The target is the bifunctional hydroxymethylpyrimidine kinase/phosphomethylpyrimidine kinase of an unclassified Burkholderia.

Target sequence, possibly a single domain: MPSNAPPIVLTFGLSDPTGGSGLQADLMTLASMGCHGVSVLTGYTVRDSAACDEVTGLDPDVVAAQARMLLEDMPVAAFKIGAATRAEVVSAIAEVVADYDGVPLVLAPDFTLDDEHVLDRKST

Starting nanobody, the chain that receives every substitution, numbered sequentially: DVQLVESGGGLVQAGGSLGLSCAASGTISSVAVMGWYRQAPGKQREMVATSFTEKNTAYADSAKGRFTISRDNAKNTVYLQMNSLKPEDTAVYYCNYLQRGSSGDAVDYWGQGTQVTVSS

Predicted starting complex, target first:
């Protein structure tokens, strides 16, 4: 047993219905590490293991609203942000986390704001 | 409009230290996401460090424990302290600011870069 109560980790991510990546994979990984994962949906995909037919991003204000509802309800110990997070969503997340000083934030290993590596940037 | 100017690059021996700074002119949000990226010859540009807020920071594995990002929102300036430098750190280092524009869209700004060369 890791502690009296598992730390709560708020993860932002795309839904991958295969469970192999994205929000579903993040939540499973957090559970395996003894964390209580809570989720903020940033978008969804229509896909199987081989191909992706559709990626639909959510309104950044809806992303922020999901996060704030959870943060006002429970003591989040950390944030996690996925690699395929659009710039508008990154900016909305920054506005939210600014109100929660001292809560550490983990970025996916290949996270970037470089236009060449951020597939969902509108201005590119 | 916003313009970014990096400074502090140069030539340093392996094991040495350098401090980079990047000052922004123009209007910058207090919640702008600020970061440092680098590009070595023949490689893609990669994230080195990102500051979401003054306290919420993240680092590439190659930088963790050696580099420290910090920011001074009053001066619209982001810093990168680089210690224990290795020849593999040789690259052009770019600063980046990301914020919302007046229409709610993401707007990012990039500096022109500053060269860091670490001699063996």
């Amino acid at each position: 047993m890791p502690s009296n109560a598992p730390p709560i980790v708020l993860t932002f991510g795309l839904s991958d219905p295969t469970g192999g990546s994205g929000l579903q994979a993040d939540l499973m990984t957090l559970a395996s590490m003894g964390c209580h994962g809570v989720s903020v949906l940033t978008g969804y995909t229509v896909r199987d293991s081989a191909a992706c037919d559709e990626v639909t991003g959510l309104d950044p204000d809806v992303v922020a609203a999901q996060a704030r509802m959870l943060l006002e309800d429970m003591p989040v110990a950390a944030f996690k942000i996925g690699a395929a997070t659009r710039a508008e969503v990154v900016s909305a997340i920054a506005e939210v986390v600014a109100d929660y000083d001292g809560v550490p934030l983990v970025l996916a290993p290949d996270f970037t704001l470089d236009d060449e590596h951020v597939l969902d940037r509108k201005s590119t | 409009d916003v313009q970014l100017v990096e400074s502090g690059g140069g030539l340093v021996q392996a094991g040495g230290s350098l401090g980079l700074s990047c000052a922004a002119s123009g209007t910058i949000s207090s919640v702008a996401v600020m970061g440092w990226y680098r590009q070595a010859p023949g490689k893609q540009r990669e994230m080195v460090a990102t500051s979401f807020t003054e306290k919420n920071t993240a680092y590439a594995d190659s930088a963790k424990g050696r580099f420290t990002i910090s920011r001074d929102n009053a001066k619209n300036t982001v810093y990168l302290q680089m210690n224990s430098l290795k020849p593999e750190d040789t690259a052009v280092y770019y600063c980046n600011y990301l914020q919302r524009g007046s229409s709610g869209d993401a707007v990012d700004y990039w500096g022109q870069g500053t060269q860091v060369t670490v001699s063996s």

All structures and binding effects here are computed predictions, not measurements.

## Mutant 1

If we make Asn56→Gln, do we lose affinity?

Prediction: No, we gain it. In CDR2, Asn56 hydrogen-bonds to the backbone of target Val103 and rests against Leu105. Gln56 bonds to the backbones of target Val97, Tyr100 and Val103, and touches Val97 and Asp101. Its extra methylene probably brings the amide within reach of more partners. This mutant becomes the baseline.

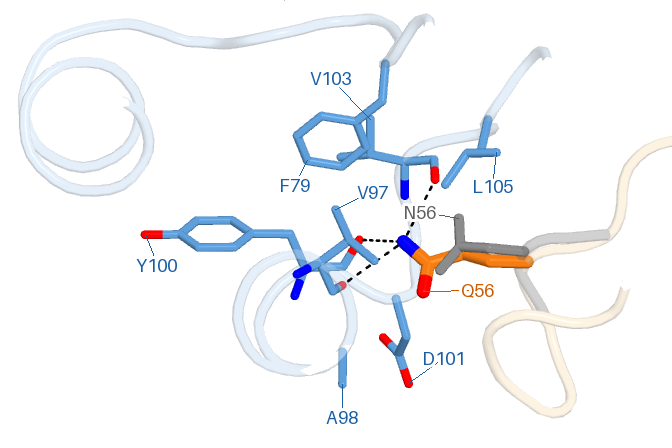
Asn56→Gln, with the old side chain gray, the new one orange and target residues, including Val97, Tyr100 and Val103, blue. Each close-up shows one of several predicted models, with close polar atoms joined by dashes; the text follows the consensus of the predictions, so the two can differ.

## Mutant 2

Is Asn96→Thr a gain or a loss for binding?

Prediction: Seemingly a large loss. Asn96 in CDR3 only grazes target Leu113, and threonine makes no lasting contact. The nanobody shifts: its Tyr37, Thr50 and Phe52 lose their packing against target Thr112, Leu107 and Ile81, respectively, while Phe52 picks up target Phe111. Asn96 may therefore help set the binding geometry, and it stays.

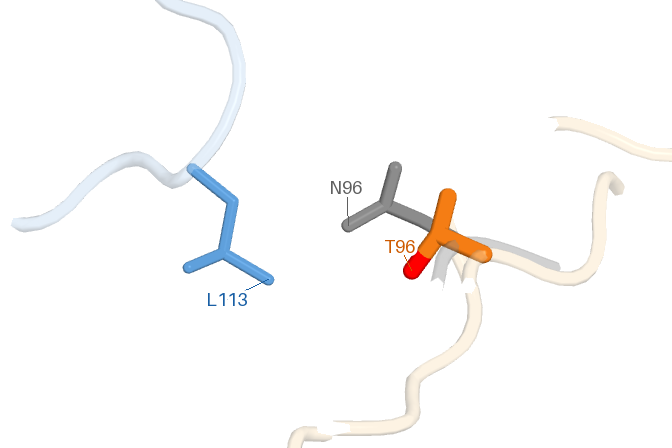
Asn96→Thr beside target Leu113.

## Mutant 3

Is binding increased, decreased or unchanged by Leu98→Ile?

Prediction: Essentially unchanged. Either side chain at this CDR3 position lies against target Ala87, Val90 and Leu113, suggesting that this nonpolar patch accepts both branching patterns. Binder Tyr37 loses its contact with target Thr112 at no apparent cost. The baseline keeps leucine.

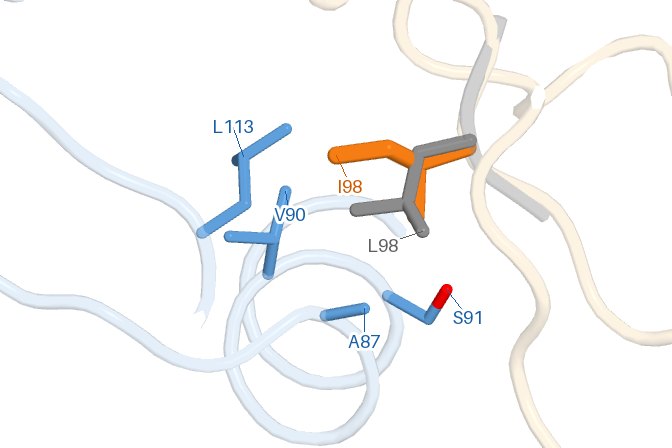
Leu98→Ile with target Ala87, Val90, Ser91 and Leu113.

## Mutant 4

Would Ala106→Val make a stronger or a weaker candidate?

Prediction: Neither; it seems equivalent. Ala106 in CDR3 touches target Ala87 and Glu88. The larger valine also reaches target Ser91, while binder Tyr37 loses touch with target Thr112. The added contact brings no net benefit, and alanine stays.

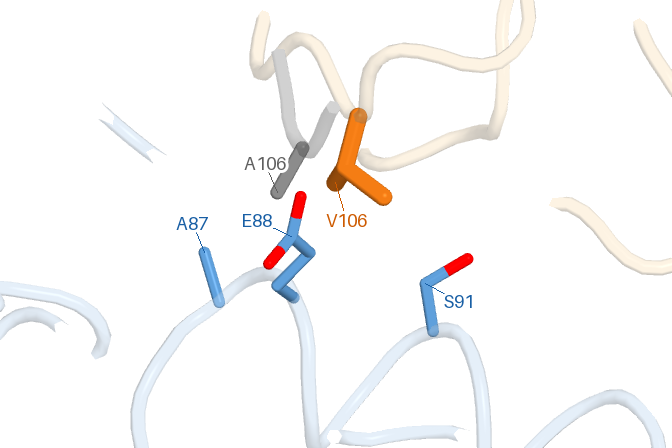
Ala106→Val with target Ala87, Glu88 and Ser91.

## Mutant 5

What do Thr50→Ile, Ala58→Ser and Gln99→Tyr together do to the interaction?

Prediction: Nothing notable; it holds. Both CDR2 positions stay against target Leu107, with Ile50 also reaching target Phe111 and Ser58 adding a hydrogen bond to the Leu107 backbone. In CDR3, residue 99 only brushes target Ser91 before and after.

Elsewhere, binder Arg100 gains a salt bridge to target Asp61 and contacts with Ser91 and Ala92, while binder Tyr37 parts from target Thr112. The richer contacts do not explain the flat result. None of these substitutions is kept.

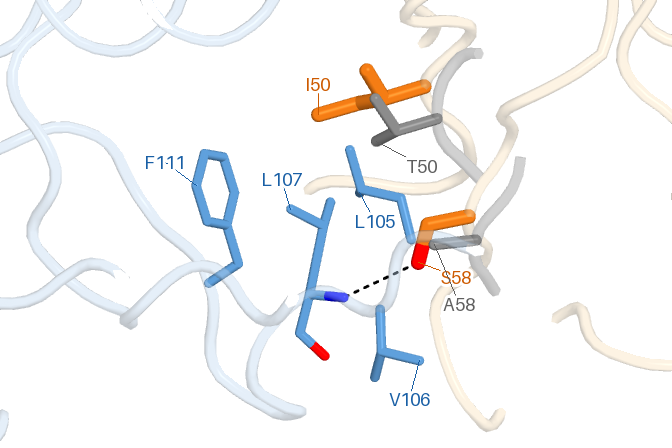
Thr50→Ile and Ala58→Ser near target Leu107 and Phe111.

## Mutant 6

Should we expect Asp108→Ile to leave binding intact, or change it?

Prediction: Change it, for the better. Asp108 in CDR3 hardly meets target Leu113, and in the starting design it lies near the like charge of target Asp115. Isoleucine settles against target Ala87 and Leu113. The gain plausibly comes from covering nonpolar surface, perhaps helped by removing the charge. Ile108 joins Gln56 in the baseline.

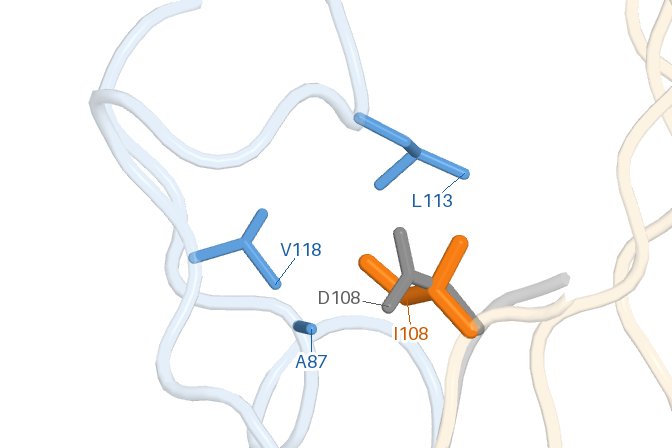
Asp108→Ile with target Ala87, Leu113 and Val118.

## Mutant 7

If we make Val31→Thr, do we lose affinity?

Prediction: No, affinity is kept. Val31 in CDR1 skims target Ala94, Glu95 and Ala98. Threonine, similar in size but polar, makes firmer contact with Glu95. This seemingly peripheral position accepts either residue, and the baseline is unchanged.

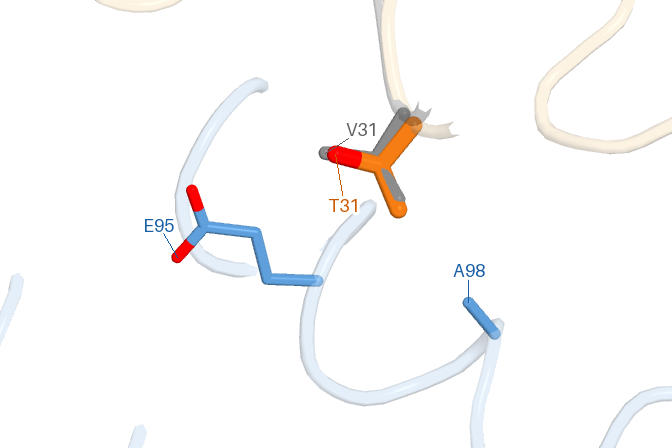
Val31→Thr beside target Glu95 and Ala98.

## Mutant 8

Is the combination of Phe52→Met, Lys55→Asn and Val107→Asp a gain or a loss for binding?

Prediction: Seemingly a loss. Phe52 in CDR2 sits among target Ile81, Val90, Ala94, Leu105 and Leu107, and methionine keeps all but Leu107. Nearby, Asn55 hydrogen-bonds to target Asp101, which lysine only grazes. Binder residue 107, in CDR3, has no stable contact in either form. Binder Tyr37 also loses target Thr112 and its hydrogen bond to the Leu113 backbone.

Methionine may fill the hydrophobic patch less well than a ring, but the three effects cannot be separated. The baseline stands.

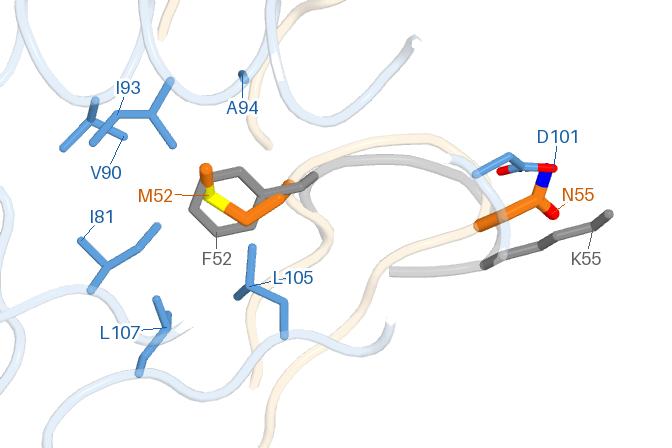
Phe52→Met and Lys55→Asn with target Ile81, Val90, Ala94, Asp101, Leu105 and Leu107.

## Mutant 9

Does Leu98→Asp leave binding increased, decreased or unchanged?

Prediction: Greatly decreased. Leucine covers target Ala87, Val90 and Leu113, whereas the aspartate mutant cannot be placed reliably on the target. Burying a carboxylate against nonpolar side chains is likely to be costly, which fits the earlier tolerance of isoleucine. Leu98 stays.

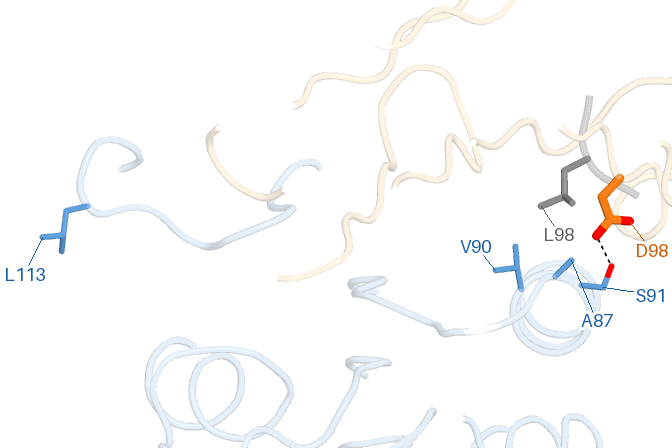
Leu98→Asp with target Ala87, Val90, Ser91 and Leu113.

## Mutant 10

Would Asp105→Asn make a stronger or a weaker candidate?

Prediction: Much weaker, it seems. Asp105 in CDR3 has no persistent contact with the target, yet swapping its carboxylate for an amide leaves no convincing bound arrangement. The contacts do not explain this, though an effect on loop shape is possible. The baseline keeps aspartate.

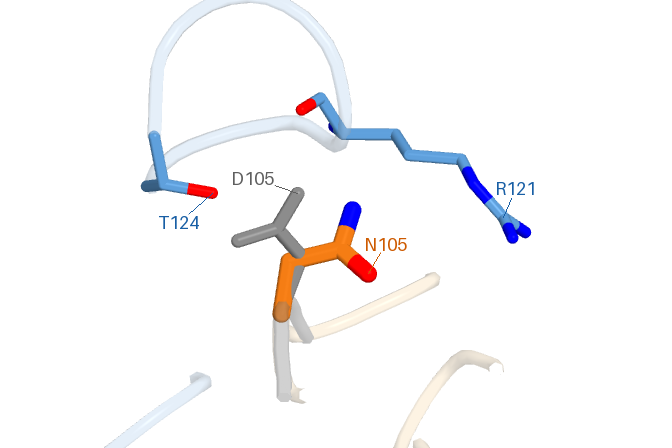
Asp105→Asn, laid onto the baseline's pose, with target Arg121 and Thr124.

## Mutant 11

What does Gln56→Asn do to the interaction?

Prediction: It loosens it sharply. Glutamine bonds to the backbones of target Val97, Tyr100 and Val103. Asparagine keeps only the Val97 bond and trades contact with target Asp101 for Leu105. New contacts from binder Val33 and Tyr37 to target Leu113, and from binder Ile108 to target Asp115, do not compensate. The reversal suggests that the longer reach still matters with Ile108 present, and Gln56 stays.

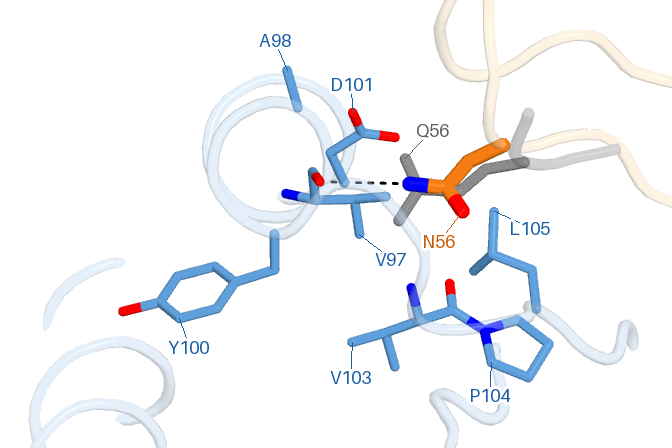
Gln56→Asn with target Val97, Tyr100, Asp101, Val103 and Leu105.

## Mutant 12

Should we expect Phe52→Leu, Arg100→Ala and Ser102→Gln together to leave binding intact, or change it?

Prediction: Change it, much for the worse. In the baseline, Phe52 fills the hydrophobic patch around target Val90 and Leu105, CDR3's Arg100 forms a salt bridge with target Glu95, and binder Ser102 has no regular partner. The mutant has no dependable placement. Losing the ring, the charge or both could be responsible, although no substitution is isolated. All three are dropped.

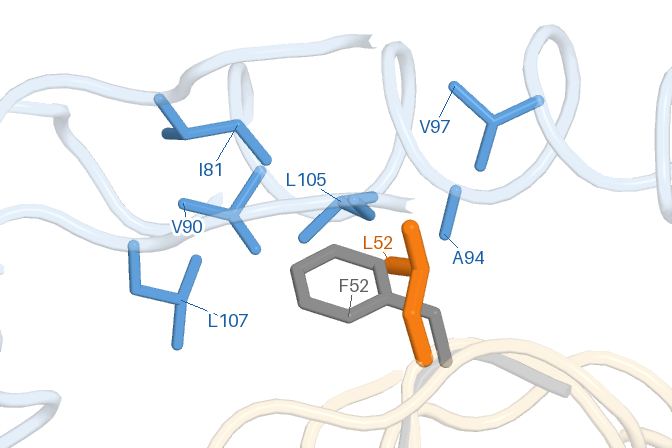
Phe52→Leu, overlaid on the baseline's pose, with target Ile81, Val90, Ala94, Leu105 and Leu107.

## Mutant 13

If we make Leu98→Lys, Asp105→Asn and Ile108→Leu, do we lose affinity?

Prediction: Yes, affinity falls steeply. Binder Leu98 and Ile108 share target Ala87 and Leu113 in the baseline, but the mutant's position is too uncertain to assign contacts. Lysine probably suits that nonpolar surface poorly. However, Asp105→Asn causes a large predicted loss alone, so this result says little about its two companions. The baseline is retained.

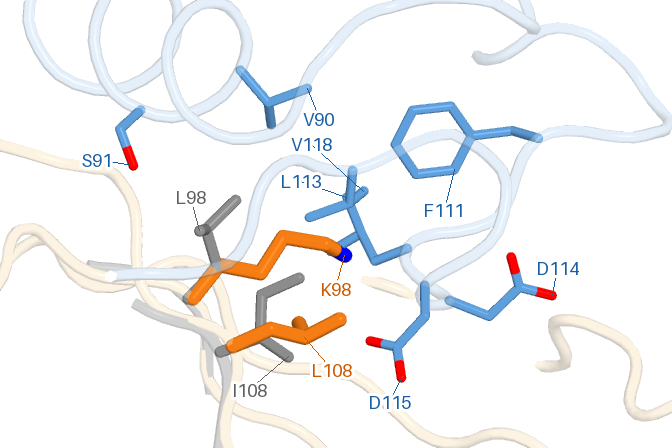
Leu98→Lys and Ile108→Leu, laid onto the baseline's pose, near target Val90, Leu113 and Asp115.

## Mutant 14

Taken together, are Phe52→Pro, Leu98→Val and Ile108→Arg a gain or a loss for binding?

Prediction: Seemingly a heavy loss. The three original side chains cover nonpolar target residues, including Ile81, Ala87, Val90 and Leu113, and no credible complex emerges without them. Proline removes the aromatic ring and constrains the backbone, valine shortens the reach, and arginine adds charge. Any of these could contribute, and none is carried forward.

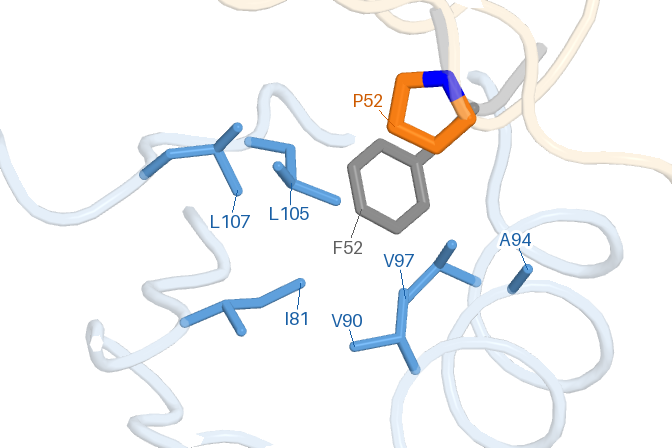
Phe52→Pro, superimposed on the baseline's pose, with target Ile81, Val90, Ala94, Leu105 and Leu107.

## Mutant 15

Is binding increased, decreased or unchanged by Arg100→Tyr?

Prediction: Markedly decreased. Binder Arg100 pairs with target Glu95, and with tyrosine the nanobody finds no well-defined position. A neutral ring cannot form that salt bridge, so positive charge probably matters beside this acidic part of the target. Arginine stays.

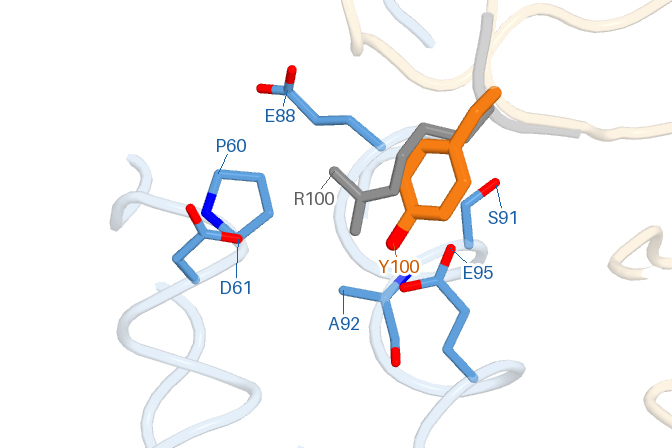
Arg100→Tyr, laid onto the baseline's pose, with target Asp61, Glu88, Ala92 and Glu95.

## Mutant 16

Would Val107→Ile make a stronger or a weaker candidate?

Prediction: Neither; it seems equivalent. Neither side chain at this CDR3 position engages the target consistently, so the extra carbon presumably has little to act on. The substitution is not adopted.

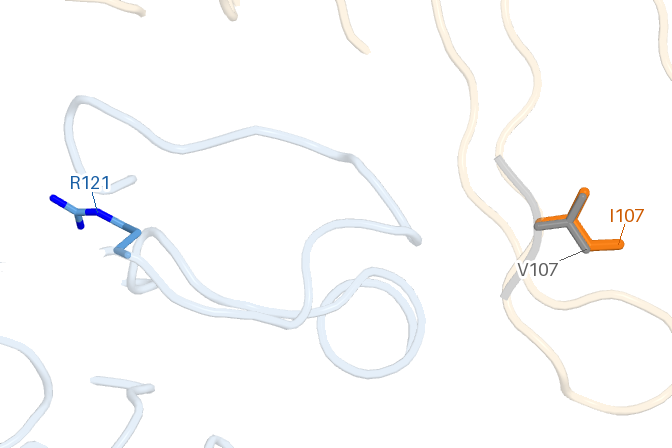
Val107→Ile with target Arg121.

## Mutant 17

What do Val31→Thr, Lys55→Thr and Val107→Thr together do to the interaction?

Prediction: They tighten it. Thr31 rests against target Glu95, which valine only skims. Thr55 replaces lysine's glancing contact with a hydrogen bond to target Asp101. Binder Thr107, like valine, has no lasting partner. Since Val31→Thr is neutral alone, the new hydrogen bond is a plausible contributor, but the gain can be credited only to the trio. All three are kept.

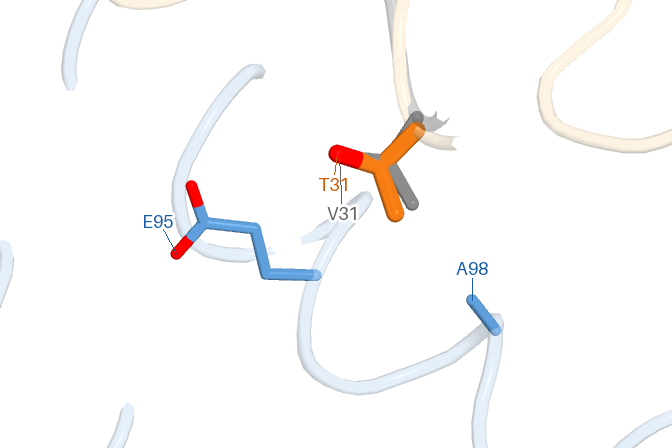
Val31→Thr with target Glu95 and Ala98.

## What the target wants

Mutant 17 is the best design overall and is predicted to bind far better than the starting nanobody. It carries Val31→Thr, Lys55→Thr, Asn56→Gln, Val107→Thr and Asp108→Ile.

Final sequence: DVQLVESGGGLVQAGGSLGLSCAASGTISSTAVMGWYRQAPGKQREMVATSFTETQTAYADSAKGRFTISRDNAKNTVYLQMNSLKPEDTAVYYCNYLQRGSSGDATIYWGQGTQVTVSS

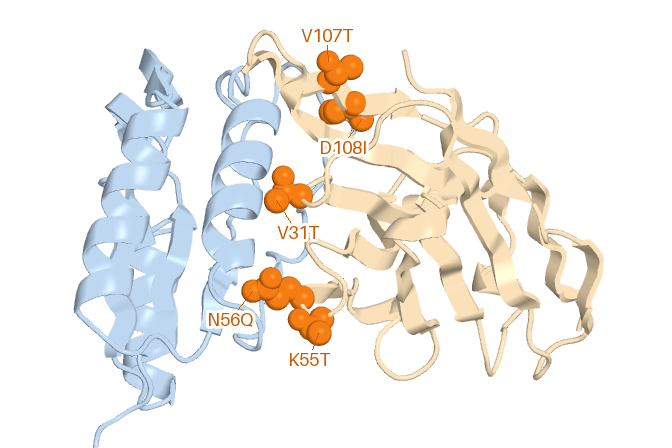
The whole final complex, with the target pale blue, the binder pale orange and the side chains that differ from the start as orange spheres.

The predictions favor a hydrophobic center on the binder: leucine or isoleucine at 98 and isoleucine at 108, against target Ala87 and Leu113. They also support phenylalanine at 52, facing target Ile81, Val90, Leu105 and Leu107, although its replacements appear only in combinations.

Around that center, they favor polar groups that reach their partners: binder Gln56 for the backbone of target Val97, Tyr100 and Val103, binder Arg100 for target Glu95, and possibly binder Thr55 for target Asp101. The nanobody's framework adds Tyr37, Arg45 and Trp110 along the target's Thr112 to Asp114 loop, though their importance is untested. Binder positions 31, 106 and 107 tolerate conservative changes.

The binder substitutions to avoid are those that put aspartate at 98 or 108, shorten Gln56 or remove the charge of Arg100. The predictions also favor keeping binder Asn96 and Asp105, where even modest changes are costly despite little or no contact with the target.